Q: The target is an archaeal UDP-glucose/GDP-mannose dehydrogenase C-terminal domain-containing protein, possibly just one domain of it: MLYRAGVPSGSAKVLLLGWSYKAEVGDPRETPAEPLTAALLAKEIEVYAYDPHLNPSQFPDQVTVVEDITTASGFDLAILVTAHDNCVNIDWNGLGKRMRKPILYDGRRVLDLDSISDMGWQVYAVGRPQ

The starting design is a 69-residue minibinder: MPPSLEIFVRFVREALGRPLSPEELRALVRGFMRIAFFDEEDGYGLSPEEKREIRAYYEELLREIEAAR

Where does it sit?

A: Its three helices cover a hydrophobic patch that includes the target's Leu36, Leu77, Ile79 and Tyr105, bordered by Lys43, Arg108 and Arg109. All structures and binding outcomes here are computed, and would take experiments to confirm.

Q: Trial 1 is I35Y+I54W. In the binder's second helix, Ile35 touches target Pro32, Val81 and Gly107; in the third, Ile54 touches target Arg109, Val126 and Gly127. What happens?

A: The variant comes out far behind in the prediction. Tyr35 hydrogen-bonds to the target backbone at Leu80 and Gly107, while Trp54 moves toward target Pro129. The pose shifts, and binder Phe11 loses target Ile103 and Tyr105, suggesting that the added bulk unseats the binder.

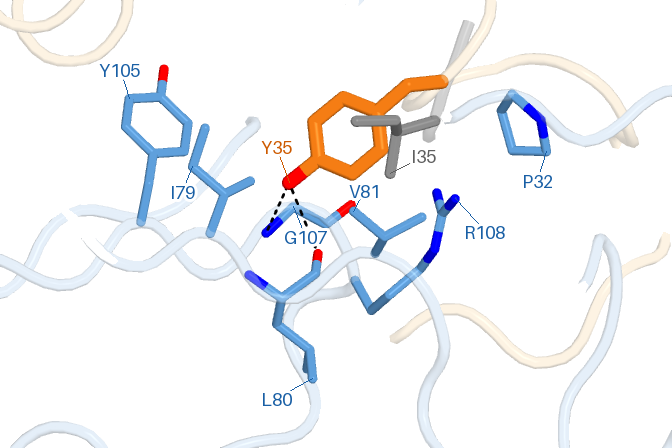
I35Y near target Pro32, Leu80 and Gly107, with the old side chain gray, the new one orange and target residues blue. Only one of the repeated predictions is pictured each time, with dashes for its possible hydrogen bonds; a bond that most other predictions lack is treated as absent in the text.

Q: Trial 2 is E14N+I35W+F38D+D39M. Binder Glu14 hydrogen-bonds to target Lys101, Gln122 and Tyr124, Ile35 and Phe38 share target Pro32, and Asp39 grazes target Tyr21.

A: This is a much poorer predicted binder, with no reliable pose. Tryptophan may crowd position 35, but any of the edits could contribute.

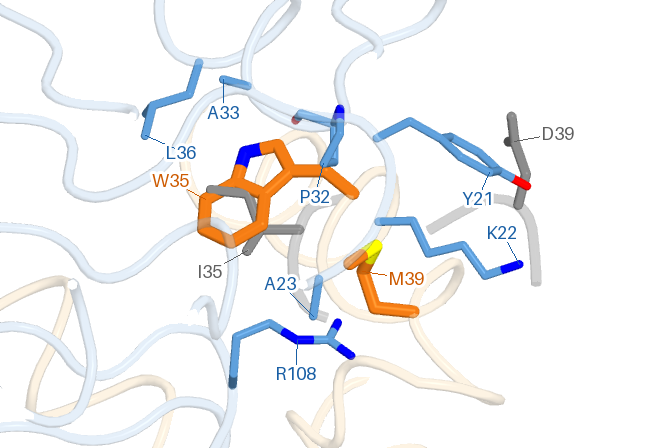
I35W and D39M, overlaid on the earlier pose, near target Tyr21, Pro32 and Arg108.

Q: Trial 3 is R34E+I35V. Binder Arg34 lies against target Pro32 and Pro35, and Ile35 against target Pro32, Val81 and Gly107.

A: The prediction is about level, so the starting design stays. Both replacements keep those contacts, which suggests that neither the positive charge nor isoleucine's extra carbon is essential.

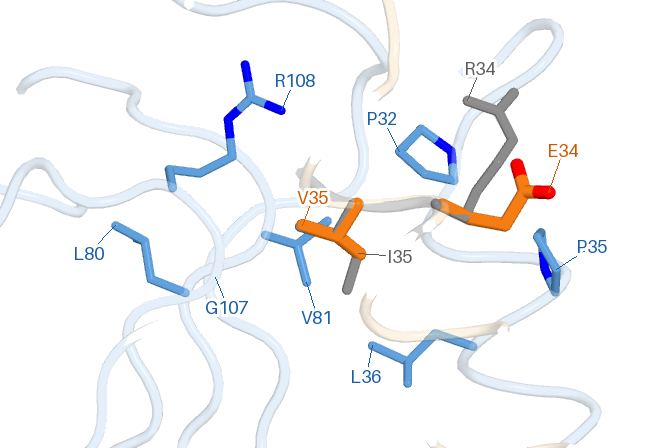
R34E and I35V beside target Pro32, Pro35 and Val81.

Q: What about trial 4, P3E+E24A? Binder Pro3 has no steady target contact, while Glu24, in the second helix, forms a salt bridge with target Lys43.

A: It comes out ahead in the prediction and becomes the best design so far. Ala24 still touches target Lys43 without the salt bridge, and Glu3 finds no steady partner. Binder Ile35 gains target Leu36, while Phe11 loses target Ile103. These contacts do not readily explain the gain.

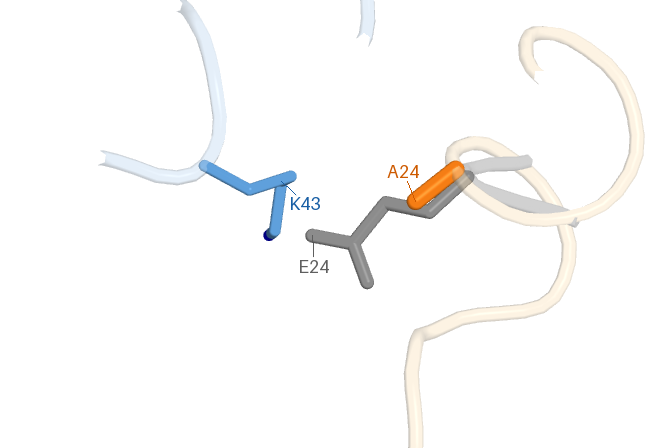
E24A beside target Lys43.

Q: Building on that, trial 5 is L16F+E40D. Leu16, in the binder's first helix, touches target Ala12 and Ile45; Glu40, in a binder loop, skims target Ala23 and Arg108.

A: Predicted binding hardly changes, and the pair is not kept. Phe16 additionally reaches target Val14, Leu40 and Leu77, and Asp40 forms a salt bridge with target Arg108. Losses elsewhere, including binder Phe32's contact with target Leu36, may offset these gains.

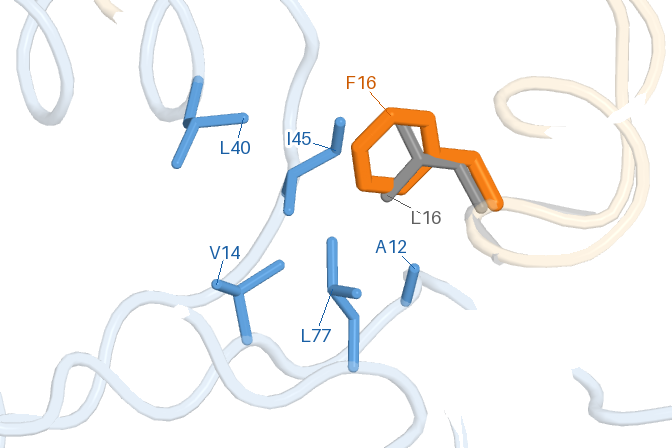
L16F among target Ala12, Val14, Leu40, Ile45 and Leu77.

Q: Trial 6 is F11Y+G31A. Binder Phe11 rests on target Leu77, Tyr105 and Tyr124, and Gly31 just brushes target Pro35 and Leu36.

A: It falls far behind in the prediction. Tyr11 trades target Leu77 for Ile103, Ala31 meets target Leu36, and binder Phe32 loses target Ile79. A hydroxyl may be costly to bury in this hydrophobic patch, though the trial does not separate the edits.

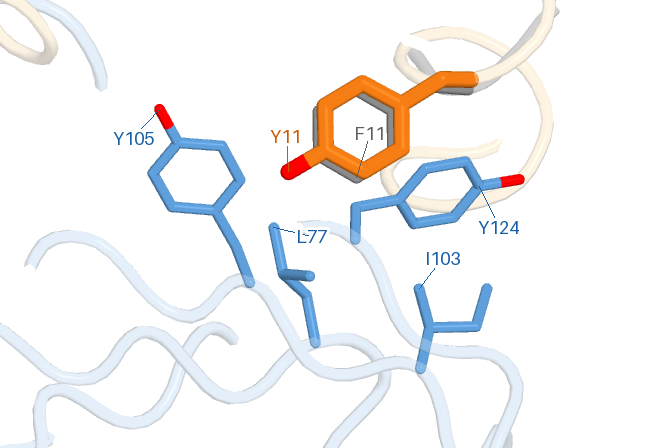
F11Y among target Leu77, Ile103, Tyr105 and Tyr124.

Q: Trial 7 is I35Y+A36W+L46Q+I54Y. Binder Ile35 sits by target Val81, Ala36 and Ile54 share target Val126, and Leu46 touches target Arg109.

A: The result is a far poorer predicted binder that cannot be placed with confidence. Three new aromatic side chains may be more than this closely fitted region can hold.

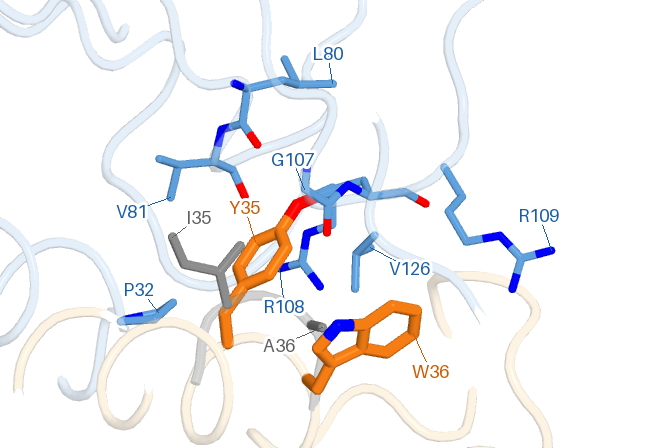
I35Y and A36W near target Val81, Gly107 and Val126.

Q: Trial 8 is E14D+I54A. Binder Glu14 hydrogen-bonds to target Lys101, Gln122 and Tyr124, and Ile54 covers target Arg109, Val126 and Gly127.

A: It roughly ties the best design so far in the prediction and is not kept. Asp14 loses the bond to target Tyr124, and Ala54 scarcely reaches the target, so that bond and the isoleucine's packing both appear dispensable.

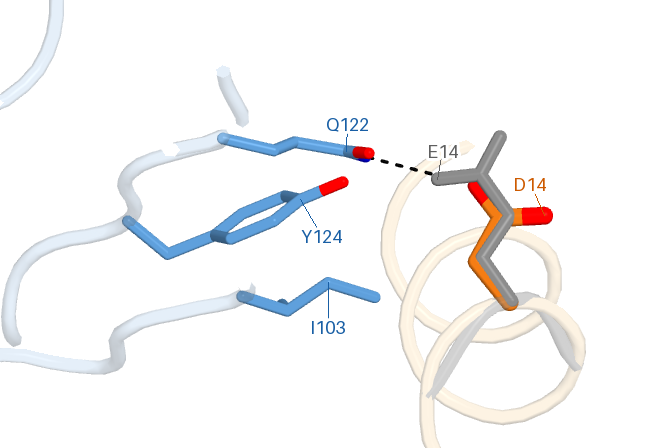
E14D near target Ile103, Gln122 and Tyr124.

Q: How does trial 9, L28W+R34K, fare? In the binder's second helix, Leu28 touches target Leu40, and Arg34 touches target Pro32 and Pro35.

A: It comes out behind in the prediction. Trp28 adds target Leu77 and Lys34 keeps both prolines, but binder Ala15 loses target Ile103 and Ile35 loses target Leu36. The large ring may disturb the surrounding fit.

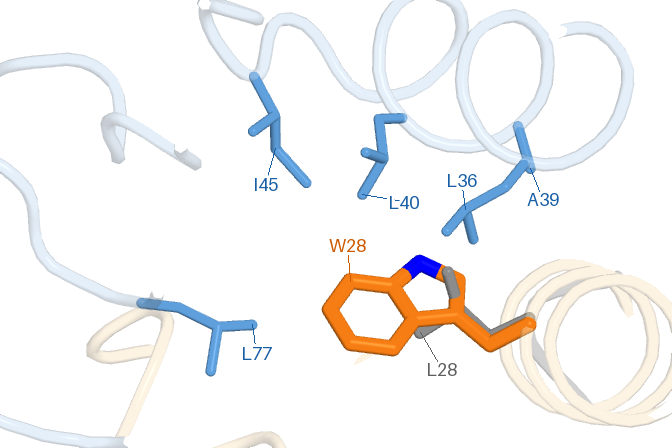
L28W near target Leu36, Leu40 and Leu77.

Q: Trial 10 is I7A+R18I+F32L+I35L. Binder Ile7 touches target Pro129 and Gln130, Arg18 hydrogen-bonds to target Lys43's backbone, Phe32 meets target Leu36, Ile79 and Tyr105, and Ile35 also reaches that leucine.

A: This makes a poorer predicted binder. Ala7 and Ile18 make only glancing contact, Leu32 loses target Ile79, and Leu35 loses target Leu36. A new salt bridge from binder Asp39 to target Arg108 apparently cannot make up for the losses.

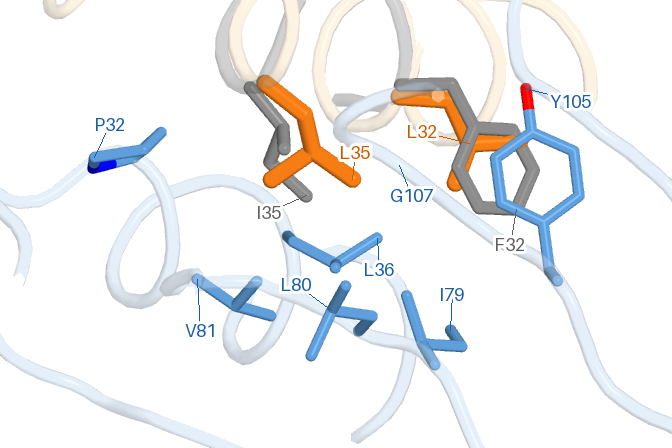
F32L and I35L near target Leu36, Ile79, Val81 and Tyr105.

Q: Trial 11 is F11I+L16M+F32W+D42E. Binder Phe11 and Phe32 share target Tyr105, Leu16 touches target Ala12 and Ile45, and Asp42 currently has no steady contact.

A: The prediction puts it far behind, without a trustworthy pose. Reshaping three hydrophobic side chains together may spoil the fit to the central patch.

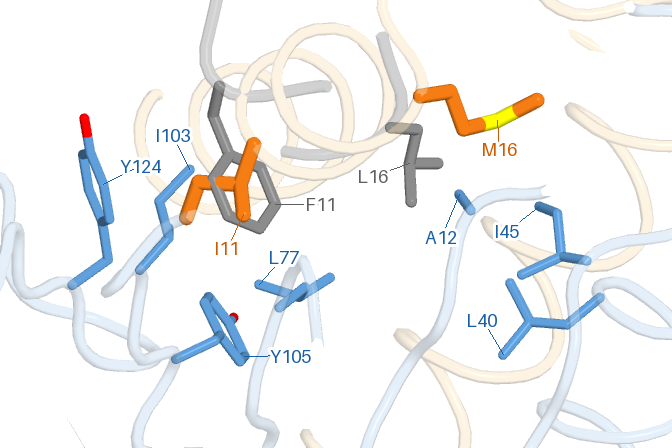
F11I and L16M near target Ile45, Leu77 and Tyr105.

Q: And trial 12, F32Y+D42F? Binder Phe32 lies on target Leu36, Ile79 and Tyr105, while Asp42, in the loop, has no regular partner.

A: It is a much poorer predicted binder, and its placement is uncertain. Burying a hydroxyl at position 32 could be costly, as could making the loop more hydrophobic.

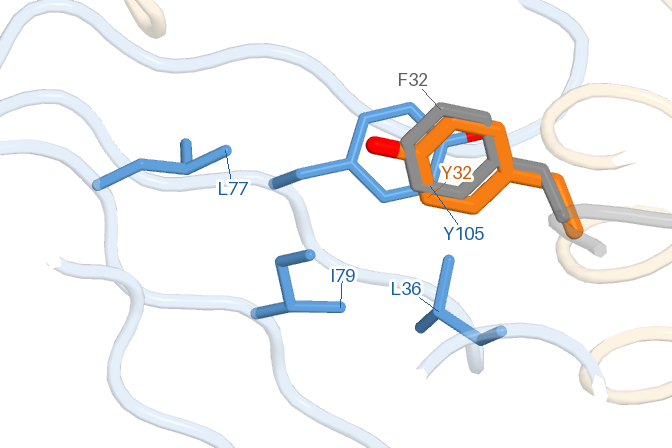
F32Y among target Leu36, Leu77, Ile79 and Tyr105.

Q: Trial 13 is L16F+I35V+F38A+L46P. Binder Leu16 touches target Ala12 and Ile45, and Ile35 sits by target Val81. In the binder's loop, Phe38 meets target Tyr21 and Pro32, and Leu46 meets target Arg109.

A: This comes out ahead in the prediction, and all four edits enter the best design so far. Phe16 adds target Val14, Leu40 and Leu77. Val35 and Pro46 settle against target Arg108, which gains backbone hydrogen bonds from binder Ala36 and Ala38, while binder Glu40 bonds to target Ala23's backbone. Smaller side chains may let the binder close around the arginine. L16F and I35V each appeared in a level result earlier, so the loop edits or the combination may matter.

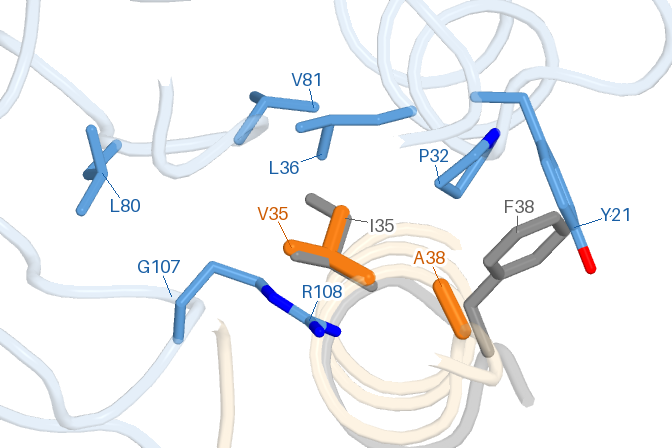
I35V and F38A near target Tyr21, Pro32 and Arg108.

Q: From there, trial 14 is R18A+A36G+A38F+P46F. Binder Arg18 bonds to target Lys43's backbone, and Ala36, Ala38 and Pro46 all engage target Arg108.

A: It lands far behind in the prediction. Both phenylalanines touch target Arg108, but the backbone bonds from positions 36 and 38 disappear, and Ala18 has no steady contact. Bulky rings and a flexible glycine may undo the loop's fit.

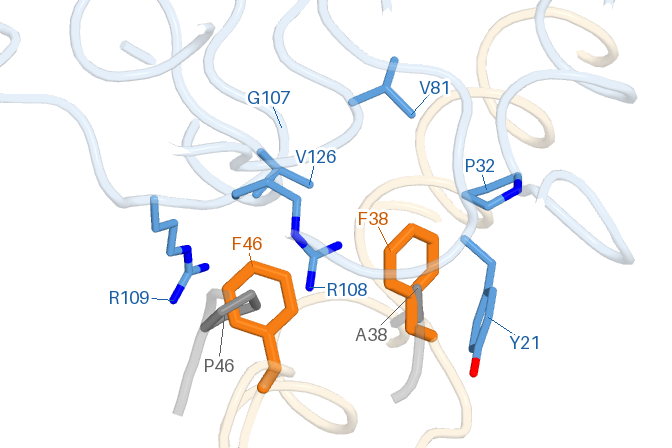
A38F and P46F near target Tyr21, Arg108 and Arg109.

Q: Trial 15 is G31A+F32L+A38S+E40P. Binder Gly31 grazes target Leu36, Phe32 touches target Leu36, Ile79 and Tyr105, Ala38 bonds to target Arg108, and Glu40 meets target Lys22 and Ala23.

A: Predicted binding is about the same, and nothing is carried forward. Leu32 keeps only target Tyr105, and Pro40 has no steady contact. Ala31 now covers target Leu36 and Ser38 preserves the backbone bond, which may cushion those losses.

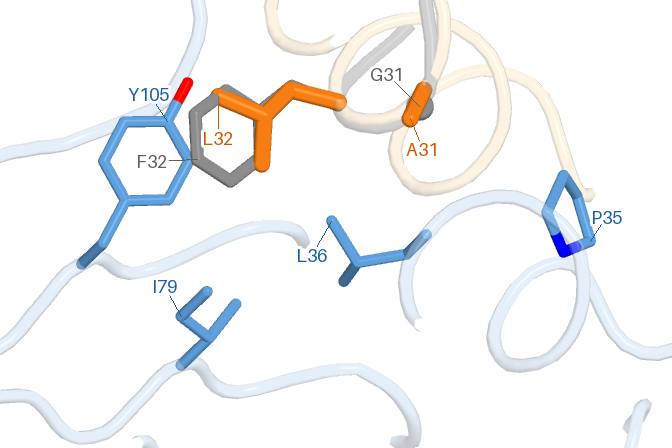
G31A and F32L near target Leu36, Ile79 and Tyr105.

Q: Trial 16 is A24Q+G31I+Y44D+G45E. Binder Ala24 touches target Lys43, Tyr44 rests on target Ala23 and Ala83 with a backbone bond to Arg108, and both glycines make only slight contact.

A: The variant is a far poorer predicted binder. Ile31 reaches target Pro35 and Leu36, but Gln24 only skims the lysine, and Asp44 and Glu45 make no steady contact. Losing the tyrosine, adding charge to an acidic loop or crowding position 31 could each be responsible.

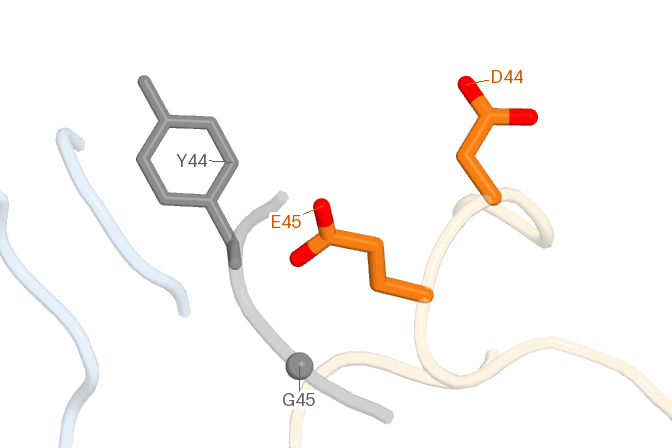
Y44D and G45E, with the old binder overlaid on the new pose and no target residue close enough to draw.

Q: Trial 17 is V35W+Y44Q+G45E+P46D. Binder Val35, Tyr44 and Pro46 all contact target Arg108, which Gly45 brushes.

A: It trails by a wide margin in the prediction, with no dependable pose. Crowding at position 35 would fit the earlier aromatic variants there, though the loop edits may also hurt.

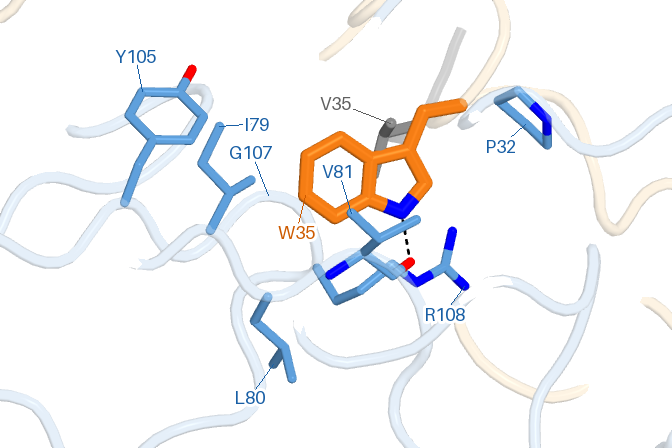
V35W near target Pro32, Val81, Gly107 and Arg108.

Q: Trial 18 is I7T+G31A. Binder Ile7 lies against target Pro129, and Gly31 hardly reaches target Leu36.

A: The prediction is essentially unchanged, so neither edit is kept. Thr7 touches target Gln130 instead, and Ala31 meets target Leu36. Alanine again seems tolerated here, which points toward F11Y as the likelier problem in trial 6.

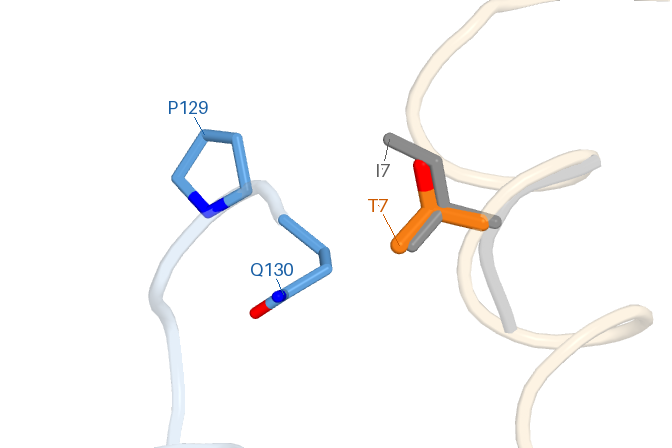
I7T beside target Pro129 and Gln130.

Q: Which design is best overall?

A: The one from trial 13, carrying P3E+L16F+E24A+I35V+F38A+L46P. It is a better predicted binder than the start, with a confidently modelled interface: MPESLEIFVRFVREAFGRPLSPEALRALVRGFMRVAFADEEDGYGPSPEEKREIRAYYEELLREIEAAR

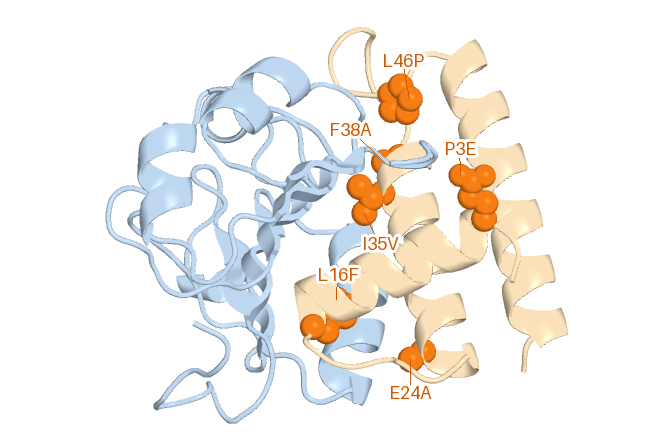
The final complex, with the target pale blue, the binder pale orange and side chains that differ from the start as orange spheres.

Q: What does this target want from a binder?

A: The predictions favor hydrophobic side chains over the target's Leu77, Ile79 and Tyr105, supplied here by binder Phe11, Phe16 and Phe32. Leucine at 32 passes in one combination, whereas variants with tyrosine at 11 or 32 fall far behind.

They also favor valine or isoleucine at binder position 35 and compact residues at 36, 38 and 46, leaving room for backbone hydrogen bonds to target Arg108. Binder Tyr44 covers target Ala23 and Ala83. Binder Tyr57 and Tyr58 lie along the target loop around Gly127, though no trial tests them. Binder positions 7, 14 and 34 seem more forgiving, and 54 tolerates alanine.

The clearest thing to avoid is an aromatic residue at 35, since every variant with one is a far poorer predicted binder. Bulk near target Arg108 and acidic replacements at binder positions 44 to 46 also look unfavorable. Because the edits all come in combinations, these preferences remain inferences.